# Mutating a minibinder against a DUF3168 domain-containing protein

The target, a DUF3168 domain-containing protein: MSNQAIAAALAQRLALLNLPTAYENAPFTPVAGQTFIAENFLPVATQAVGIASNSSDNFGGIYQVTVHAPTGSTKGAGYAMAKQVQDHFPRGLVLTYQGQPVTIMQSSQGPSFTDGDRWLVPVSINYRGFA

The starting design, a 75-residue helical minibinder: SRFELLRALSELVAELKREYGSDASSAFPFFLYFLGRGASPEEIARKTEKNASNLSEDQRRVLEELLREYRRAEQ

This is the structural model for those sequences.
């Protein structure tokens, strides 16, 4: 089990949406007026209390996907795309990358907000990976 | 480490969800957006204030608790 394999599984799943996507640590130049999504992989340290001495038994974390909509577009379109992302990662979905299973636990949508010339809708997707 | 910070914040959010409810704890994705971009606690505090009109009072209380934890972890 590795966080690299987990990140790859999540990114591969995200790519199936066929949306303009800013992948973490890759260049992305947004087109003016284009709504896009941006991903961040946020692994969480998981401690197996008293049973296992390493992190391989209980990988977990948050896959953050944020919708970036132009200010001046309707907020409904941004919320619809955020819902599209959430529906694409339903609770109980199992992803596999090179034999590594990753299970989607739940997701939540945060409040929309403005940053720069865009308004944003953040979606947090909780996942677990197992060795 | 960042992994341990995220664990501590996630545990704190679970406690805050019991206290303030699911609506207030939904402030966590807002916090995580900036944390994932490498924002410092001070930068997140400024973004919270700039976006105060988009946040409920209870969401702001949750964000204050998360910021307090983040600042503590940086010391």
């Amino acid at each position: 089990m590795s966080n690299q394999a987990i990140a790859a599984a999540l990114a591969q799943r995200l790519a199936l949406l066929n949306l303009p996507t800013a992948y973490e640590n890759a260049p992305f130049t947004p087109v003016a007026g284009q709504t896009f999504i941006a991903e961040n992989f946020l692994p969480v340290a998981t401690q197996a209390v008293g049973i296992a001495s390493n992190s391989s038994d209980n990988f977990g974390g948050i896959y953050q996907v944020t919708v970036h909509a132009p200010t001046g577009s309707t907020k409904g379109a941004g919320y619809a795309m955020a819902k599209q992302v959430q529906d694409h990662f339903p609770r109980g979905l199992v992803l596999t990358y090179q034999g590594q299973p990753v299970t989607i636990m739940q997701s939540s949508q945060g409040p929309s907000f403005t940053d720069g010339d865009r308004w944003l809708v953040p979606v947090s997707i909780n996942y677990r990976g197992f060795a | 480490s960042r992994f341990e910070l995220l664990r501590a914040l996630s545990e704190l959010v679970a406690e805050l969800k019991r206290e303030y409810g699911s609506d207030a704890s939904s402030a966590f994705p807002f916090f995580l957006y900036f944390l994932g971009r490498g924002a410092s606690p001070e930068e997140i505090a400024r973004k919270t204030e700039k976006n105060a009109s988009n946040l409920s009072e209870d969401q702001r209380r949750v964000l204050e608790e998360l910021l307090r934890e983040y600042r503590r972890a940086e010391q």

The site was mostly a face of target strands and adjoining loops. The binder's first helix lay along target residues L42 to A45, its second crossed the strands from I62 to F113, and its third reached T114 and D115.

All structures and binding changes here came from computation, and none was checked by measurement. Each trial was compared with the reference, the best design up to that point.

## Trial 1: F to I at position 3

Binder F3, in the first helix, packed on target P43 and A45 and made a backbone hydrogen bond with A45. With isoleucine there, predicted affinity was essentially unchanged, and the reference stayed. I3 packed on P43 and V44 but lost A45, apparently an even trade.

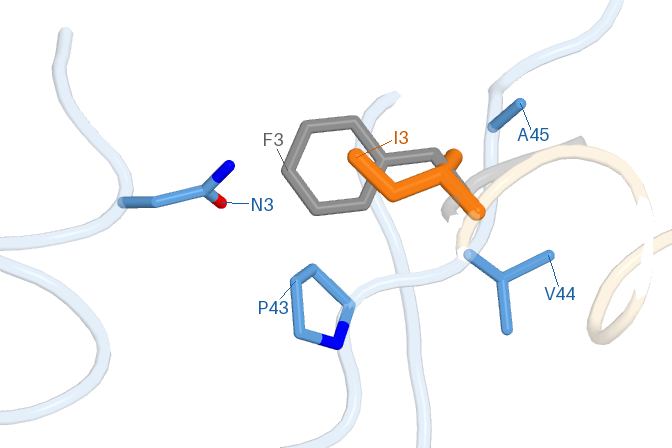
F to I at position 3 near target P43, V44 and A45, with the old side chain gray, the new one orange and target residues blue. Throughout, dashed lines are the polar contacts of just the one model drawn; the discussion ignores those that don't recur across predictions.

## Trial 2: Y to L at position 33, Q to F at position 59

Binder Y33, in the second helix, lay against target T66, H68, F113 and L120, while Q59, in the fourth, grazed P111. Predicted affinity fell sharply. No reliable bound arrangement emerged. Leucine may have been too short to replace the ring, but either mutation could have been responsible.

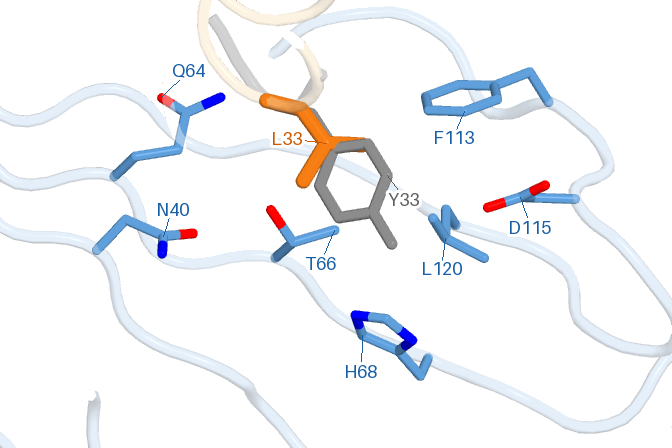
Y to L at position 33, with target T66, H68, F113 and L120.

## Trial 3: Y to N at position 33

This time only Y33 changed, exchanging the ring that met target T66, H68, F113 and L120 for a small amide. The design was predicted to bind far more weakly. Again its placement on the target was uncertain, suggesting that the tyrosine anchored the interface.

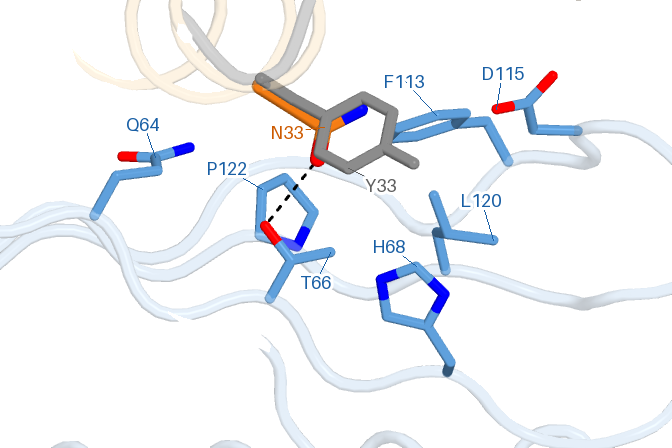
Y to N at position 33, with target T66, H68, F113 and L120.

## Trial 4: F to M at position 3

Methionine replaced the binder ring resting on target P43 and A45. Predicted affinity rose, and this became the reference. M3 touched P43, V44 and A45 together and kept the backbone hydrogen bond, so a flexible nonpolar chain probably followed this stretch better. Binder E4 also gained packing on A45, and Y33 a hydrogen bond to D115.

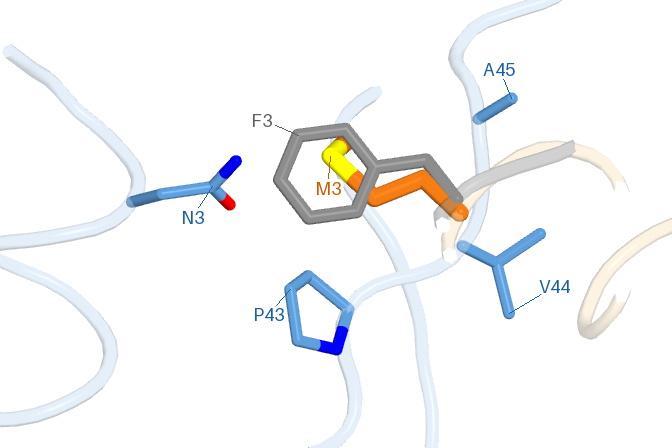
F to M at position 3, beside target P43, V44 and A45.

## Trial 5: F to A at position 30, N to A at position 54

Binder F30, in the second helix, packed on target P111 and F113; N54, in the third, brushed P111 through T114. The predicted effect was negative. A30 reached only F113, A54 made no lasting contact, and binder P29 lost S108 and G110. Reduced nonpolar coverage was a plausible cause, though neither mutation was tested alone.

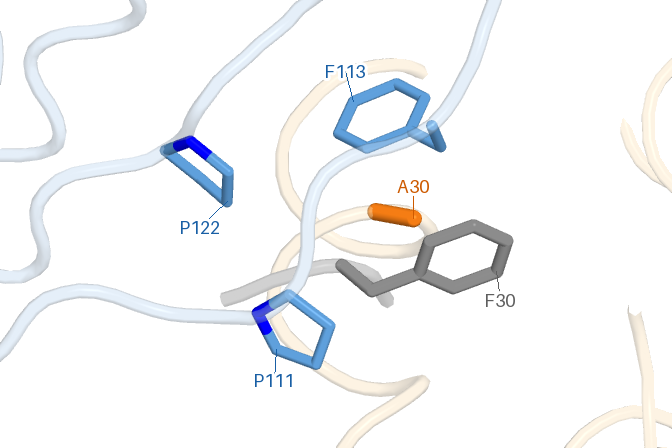
F to A at position 30, near target P111 and F113.

## Trial 6: N to H at position 51

Binder N51, in the third helix, packed on target F113 and hydrogen-bonded to the T114 backbone. Histidine left predicted affinity about level and was not adopted. It kept both interactions and added packing on T114, perhaps offsetting the loss of binder K47's salt bridge to D115 and Y33's contact with H68.

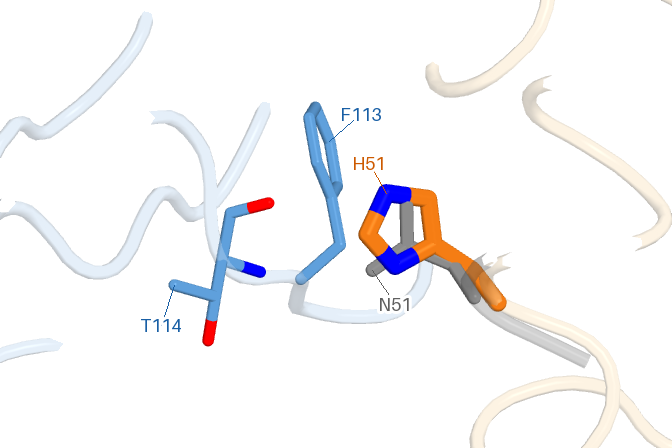
N to H at position 51, beside target F113 and T114.

## Trial 7: S to Q at position 10, Q to E at position 59

Both binder residues were peripheral, with S10 of the first helix skimming target V44 and I62, and Q59 skimming P111. The pair was predicted to bind more tightly and joined the reference. Q10 now also grazed N126, while E59 remained marginal. Binder F34 gained packing on D115, and N54 on F113, so the benefit may have been indirect and could not be assigned to either mutation.

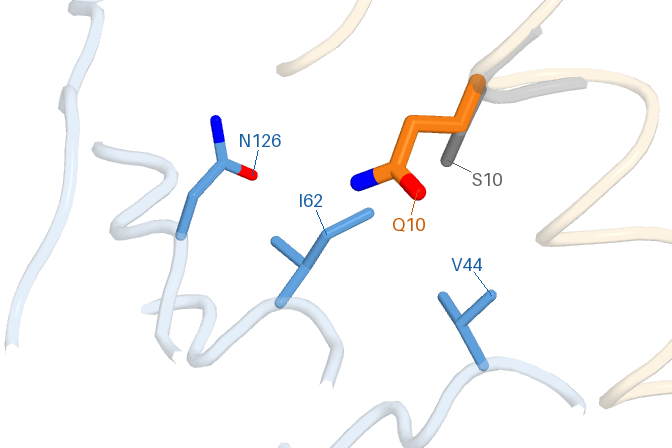
S to Q at position 10, with target V44, I62 and N126.

## Trial 8: E to L at position 11, F to W at position 30

Binder E11, in the first helix, lightly touched target Q47, and F30 sat on P111 and F113. Predicted affinity was much lower. L11 had no persistent partner. W30 kept both contacts, but binder Y33 lost H68, F34 lost D115, and N51 lost its bond to the T114 backbone. The larger ring may have displaced its neighbours, although L11 could also have contributed.

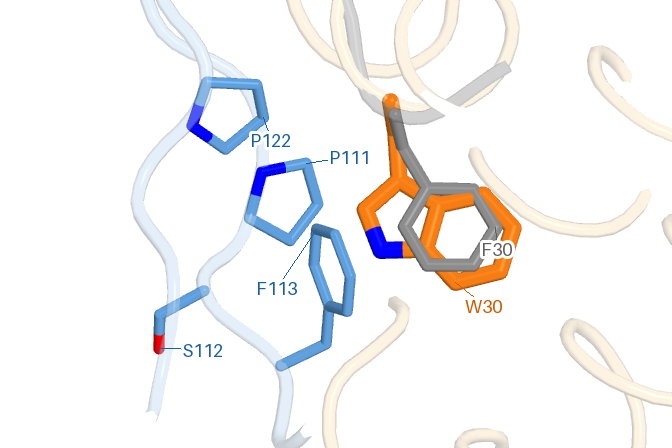
F to W at position 30, against target P111 and F113.

## Trial 9: Q to E at position 10, K to H at position 17

In the binder's first helix, Q10 brushed target V44, I62 and N126, and K17 brushed Q106. Predicted affinity fell. E10 packed on I62 and hydrogen-bonded to N126, H17 lost touch with the target, and binder S25 lost a backbone hydrogen bond to S108. Placing a charge beside nonpolar I62 may have cost more than the new bond returned, but the mutations were not separated.

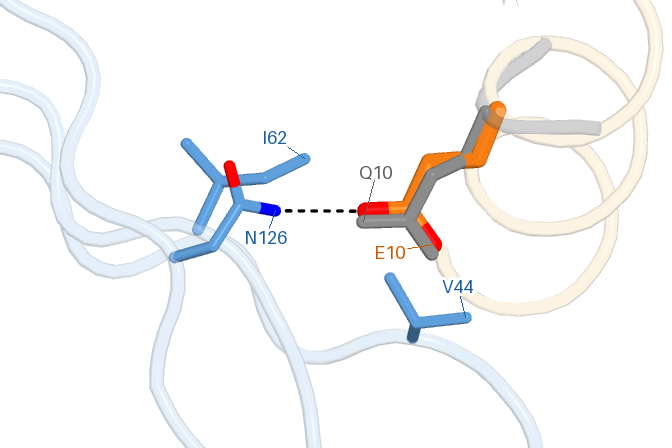
Q to E at position 10, with target V44, I62 and N126.

## Trial 10: Y to N at position 33

This mutation returned on the updated reference, where binder Y33 still covered target T66, H68, F113 and L120. The predicted effect was strongly negative. This time there was a pose to inspect: N33 hydrogen-bonded to T66 and touched F113 but reached neither H68 nor L120. A polar bond was evidently a poor substitute for broad aromatic packing.

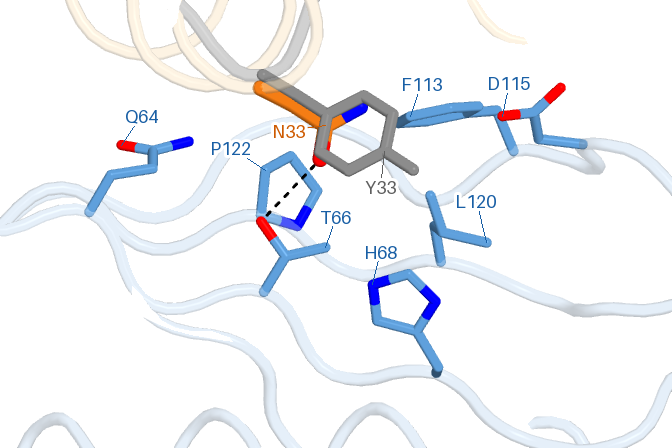
Y to N at position 33, among target T66, H68, F113 and L120.

## Trial 11: M to E at position 3, N to S at position 54

Binder M3 spanned target P43, V44 and A45, and N54 packed on F113. Together, the mutations were predicted to bind much more weakly. E3 kept the backbone bond but lost V44, and S54 only grazed P111 through F113. A carboxylate probably suited the nonpolar patch poorly, though the shorter serine may have shared the blame.

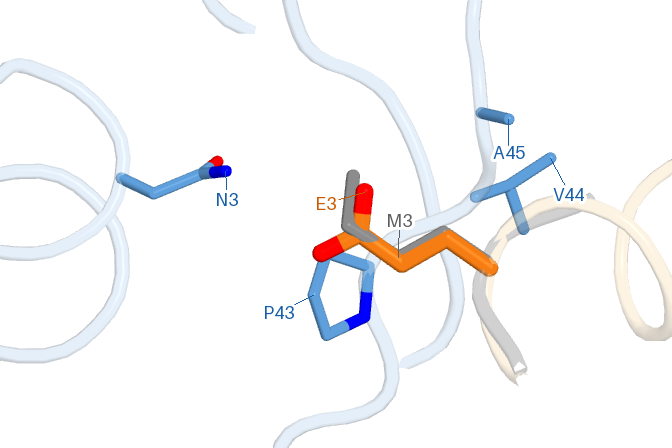
M to E at position 3, beside target P43, V44 and A45.

## Trial 12: R to I at position 7

Binder R7, in the first helix, rested on target V44. With isoleucine, predicted affinity fell steeply. I7 packed on both V44 and A45, but binder M3 lost V44 and its backbone bond with A45. The branched side chain may have pushed the start of the helix out of position.

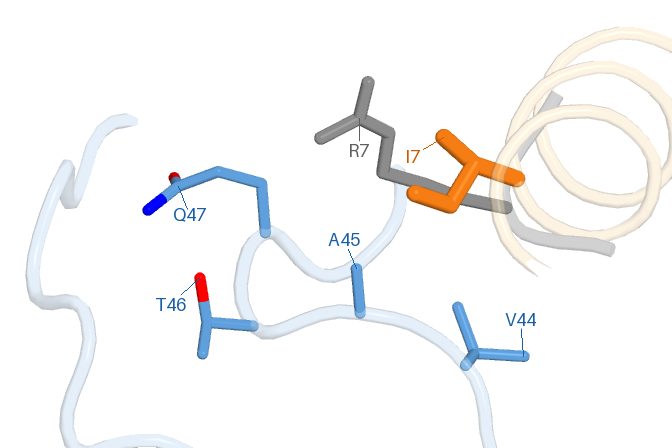
R to I at position 7, near target V44, A45 and Q47.

## Trial 13: K to L at position 47

Binder K47, in the third helix, formed a salt bridge with target D115. Predicted affinity was lower with leucine. L47 made no stable contact, and binder F28, Y33 and F34 lost I62, H68 and D115, respectively. Removing the charge pair likely mattered, though its disappearance in trial 6 had carried no net cost.

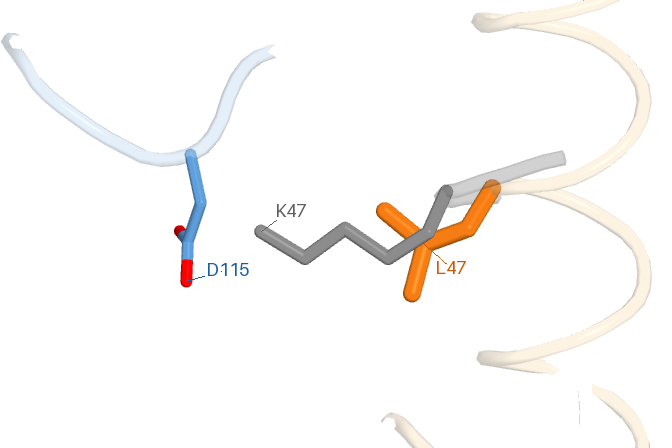
K to L at position 47, with target D115.

## Trial 14: S to R at position 26, Y to D at position 33

Binder S26, in the second helix, skimmed target Q109 through P111, while Y33 occupied its patch between T66, H68, F113 and L120. The predicted effect was negative. R26 packed on P111, and binder R37 gained a salt bridge to D115. D33 hydrogen-bonded to T66 and kept F113 but missed H68 and L120. The new arginine contacts may have cushioned the loss of the ring.

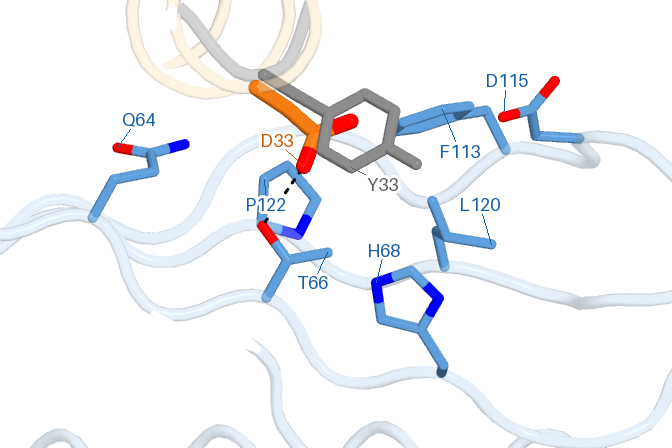
Y to D at position 33, with target T66, H68, F113 and L120.

## Trial 15: E to D at position 59

Binder E59 only grazed target P111, and aspartate shortened it while preserving the charge. Predicted affinity fell. D59 still grazed P111, so local contacts did not explain the result. Binder S25 and P29 both lost S108, hinting at a wider shift, perhaps because aspartate favors helices less.

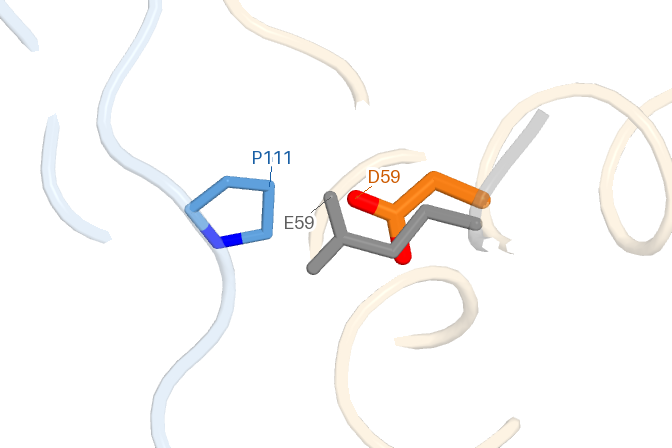
E to D at position 59, near target P111.

## Trial 16: F to M at position 30, N to H at position 51

Binder F30 covered target P111 and F113, while N51 packed on F113 and bonded to T114's backbone and side chain. This design was predicted to bind more weakly. M30 lost P111, and H51 held the T114 backbone but lost F113 and the side-chain bond. Histidine alone had been neutral on an earlier reference, which pointed tentatively to the missing ring at position 30.

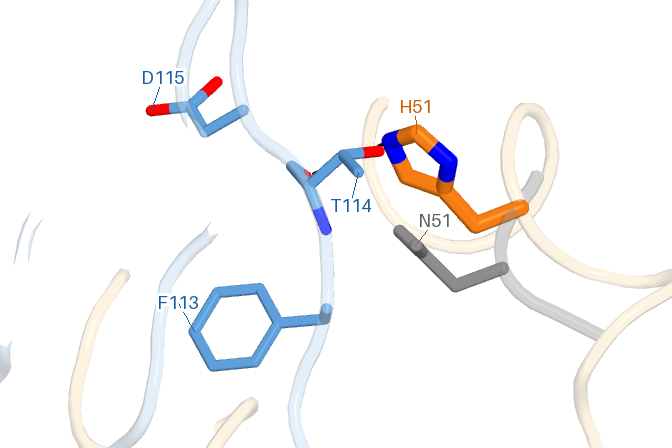
N to H at position 51, with target F113, T114 and D115.

## Trial 17: E to N at position 4, P to S at position 29

Binder E4, in the first helix, packed on target A45. P29, in the second, touched S108, G110, P122 and S124, and its backbone hydrogen-bonded to Q64. Predicted affinity rose, making this the reference. N4 only brushed A45. S29 kept Q64 and P122, gave up S108 and G110, and hydrogen-bonded to S124, while binder Y33 gained a backbone bond to Q64. Better pairing with these polar strand residues may have helped, though the serine was not tested alone.

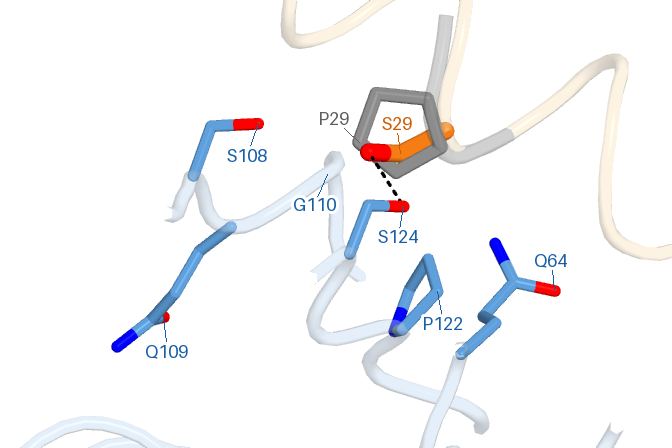
P to S at position 29, with target Q64, S108, G110, P122 and S124.

## The resulting design

Trial 17 gave the best design overall, with a confidently modelled interface and much higher predicted affinity than the start. It carried M3, N4, Q10, S29 and E59.

Its sequence: SRMNLLRALQELVAELKREYGSDASSAFSFFLYFLGRGASPEEIARKTEKNASNLSEDERRVLEELLREYRRAEQ

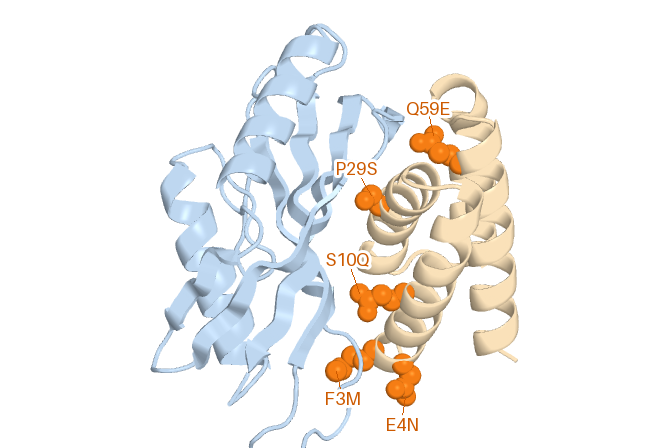
The final complex, with the target pale blue, the binder pale orange and side chains that differ from the start as orange spheres.

## What this target wants

The predictions favored an aromatic core, above all binder Y33 against target T66, H68, F113 and L120. Binder F30 on P111 and F113 also looked worth keeping, although its replacements always came with a second mutation. Binder L6 and L32 on target L42, F34 on F113 and L55 on P111 supplied further nonpolar packing but were never varied.

Along target P43 to A45, the predictions favored flexible, nonpolar methionine at binder position 3, with arginine at 7, which in the final model also hydrogen-bonded to Q47. Elsewhere they favored polar partners: lysine at binder position 47 for D115, asparagine or histidine at 51 for the T114 backbone and, less certainly, serine at 29 for S124. At the binder's rim, Q10 and E59 helped as a pair.

The models argued against smaller side chains at binder position 33, isoleucine at 7, leucine at 47 and aspartate at 59 and, more tentatively, against acidic residues at 3 or 10 and resizing F30. A new contact was no guarantee of higher predicted affinity, particularly when neighbouring residues lost theirs.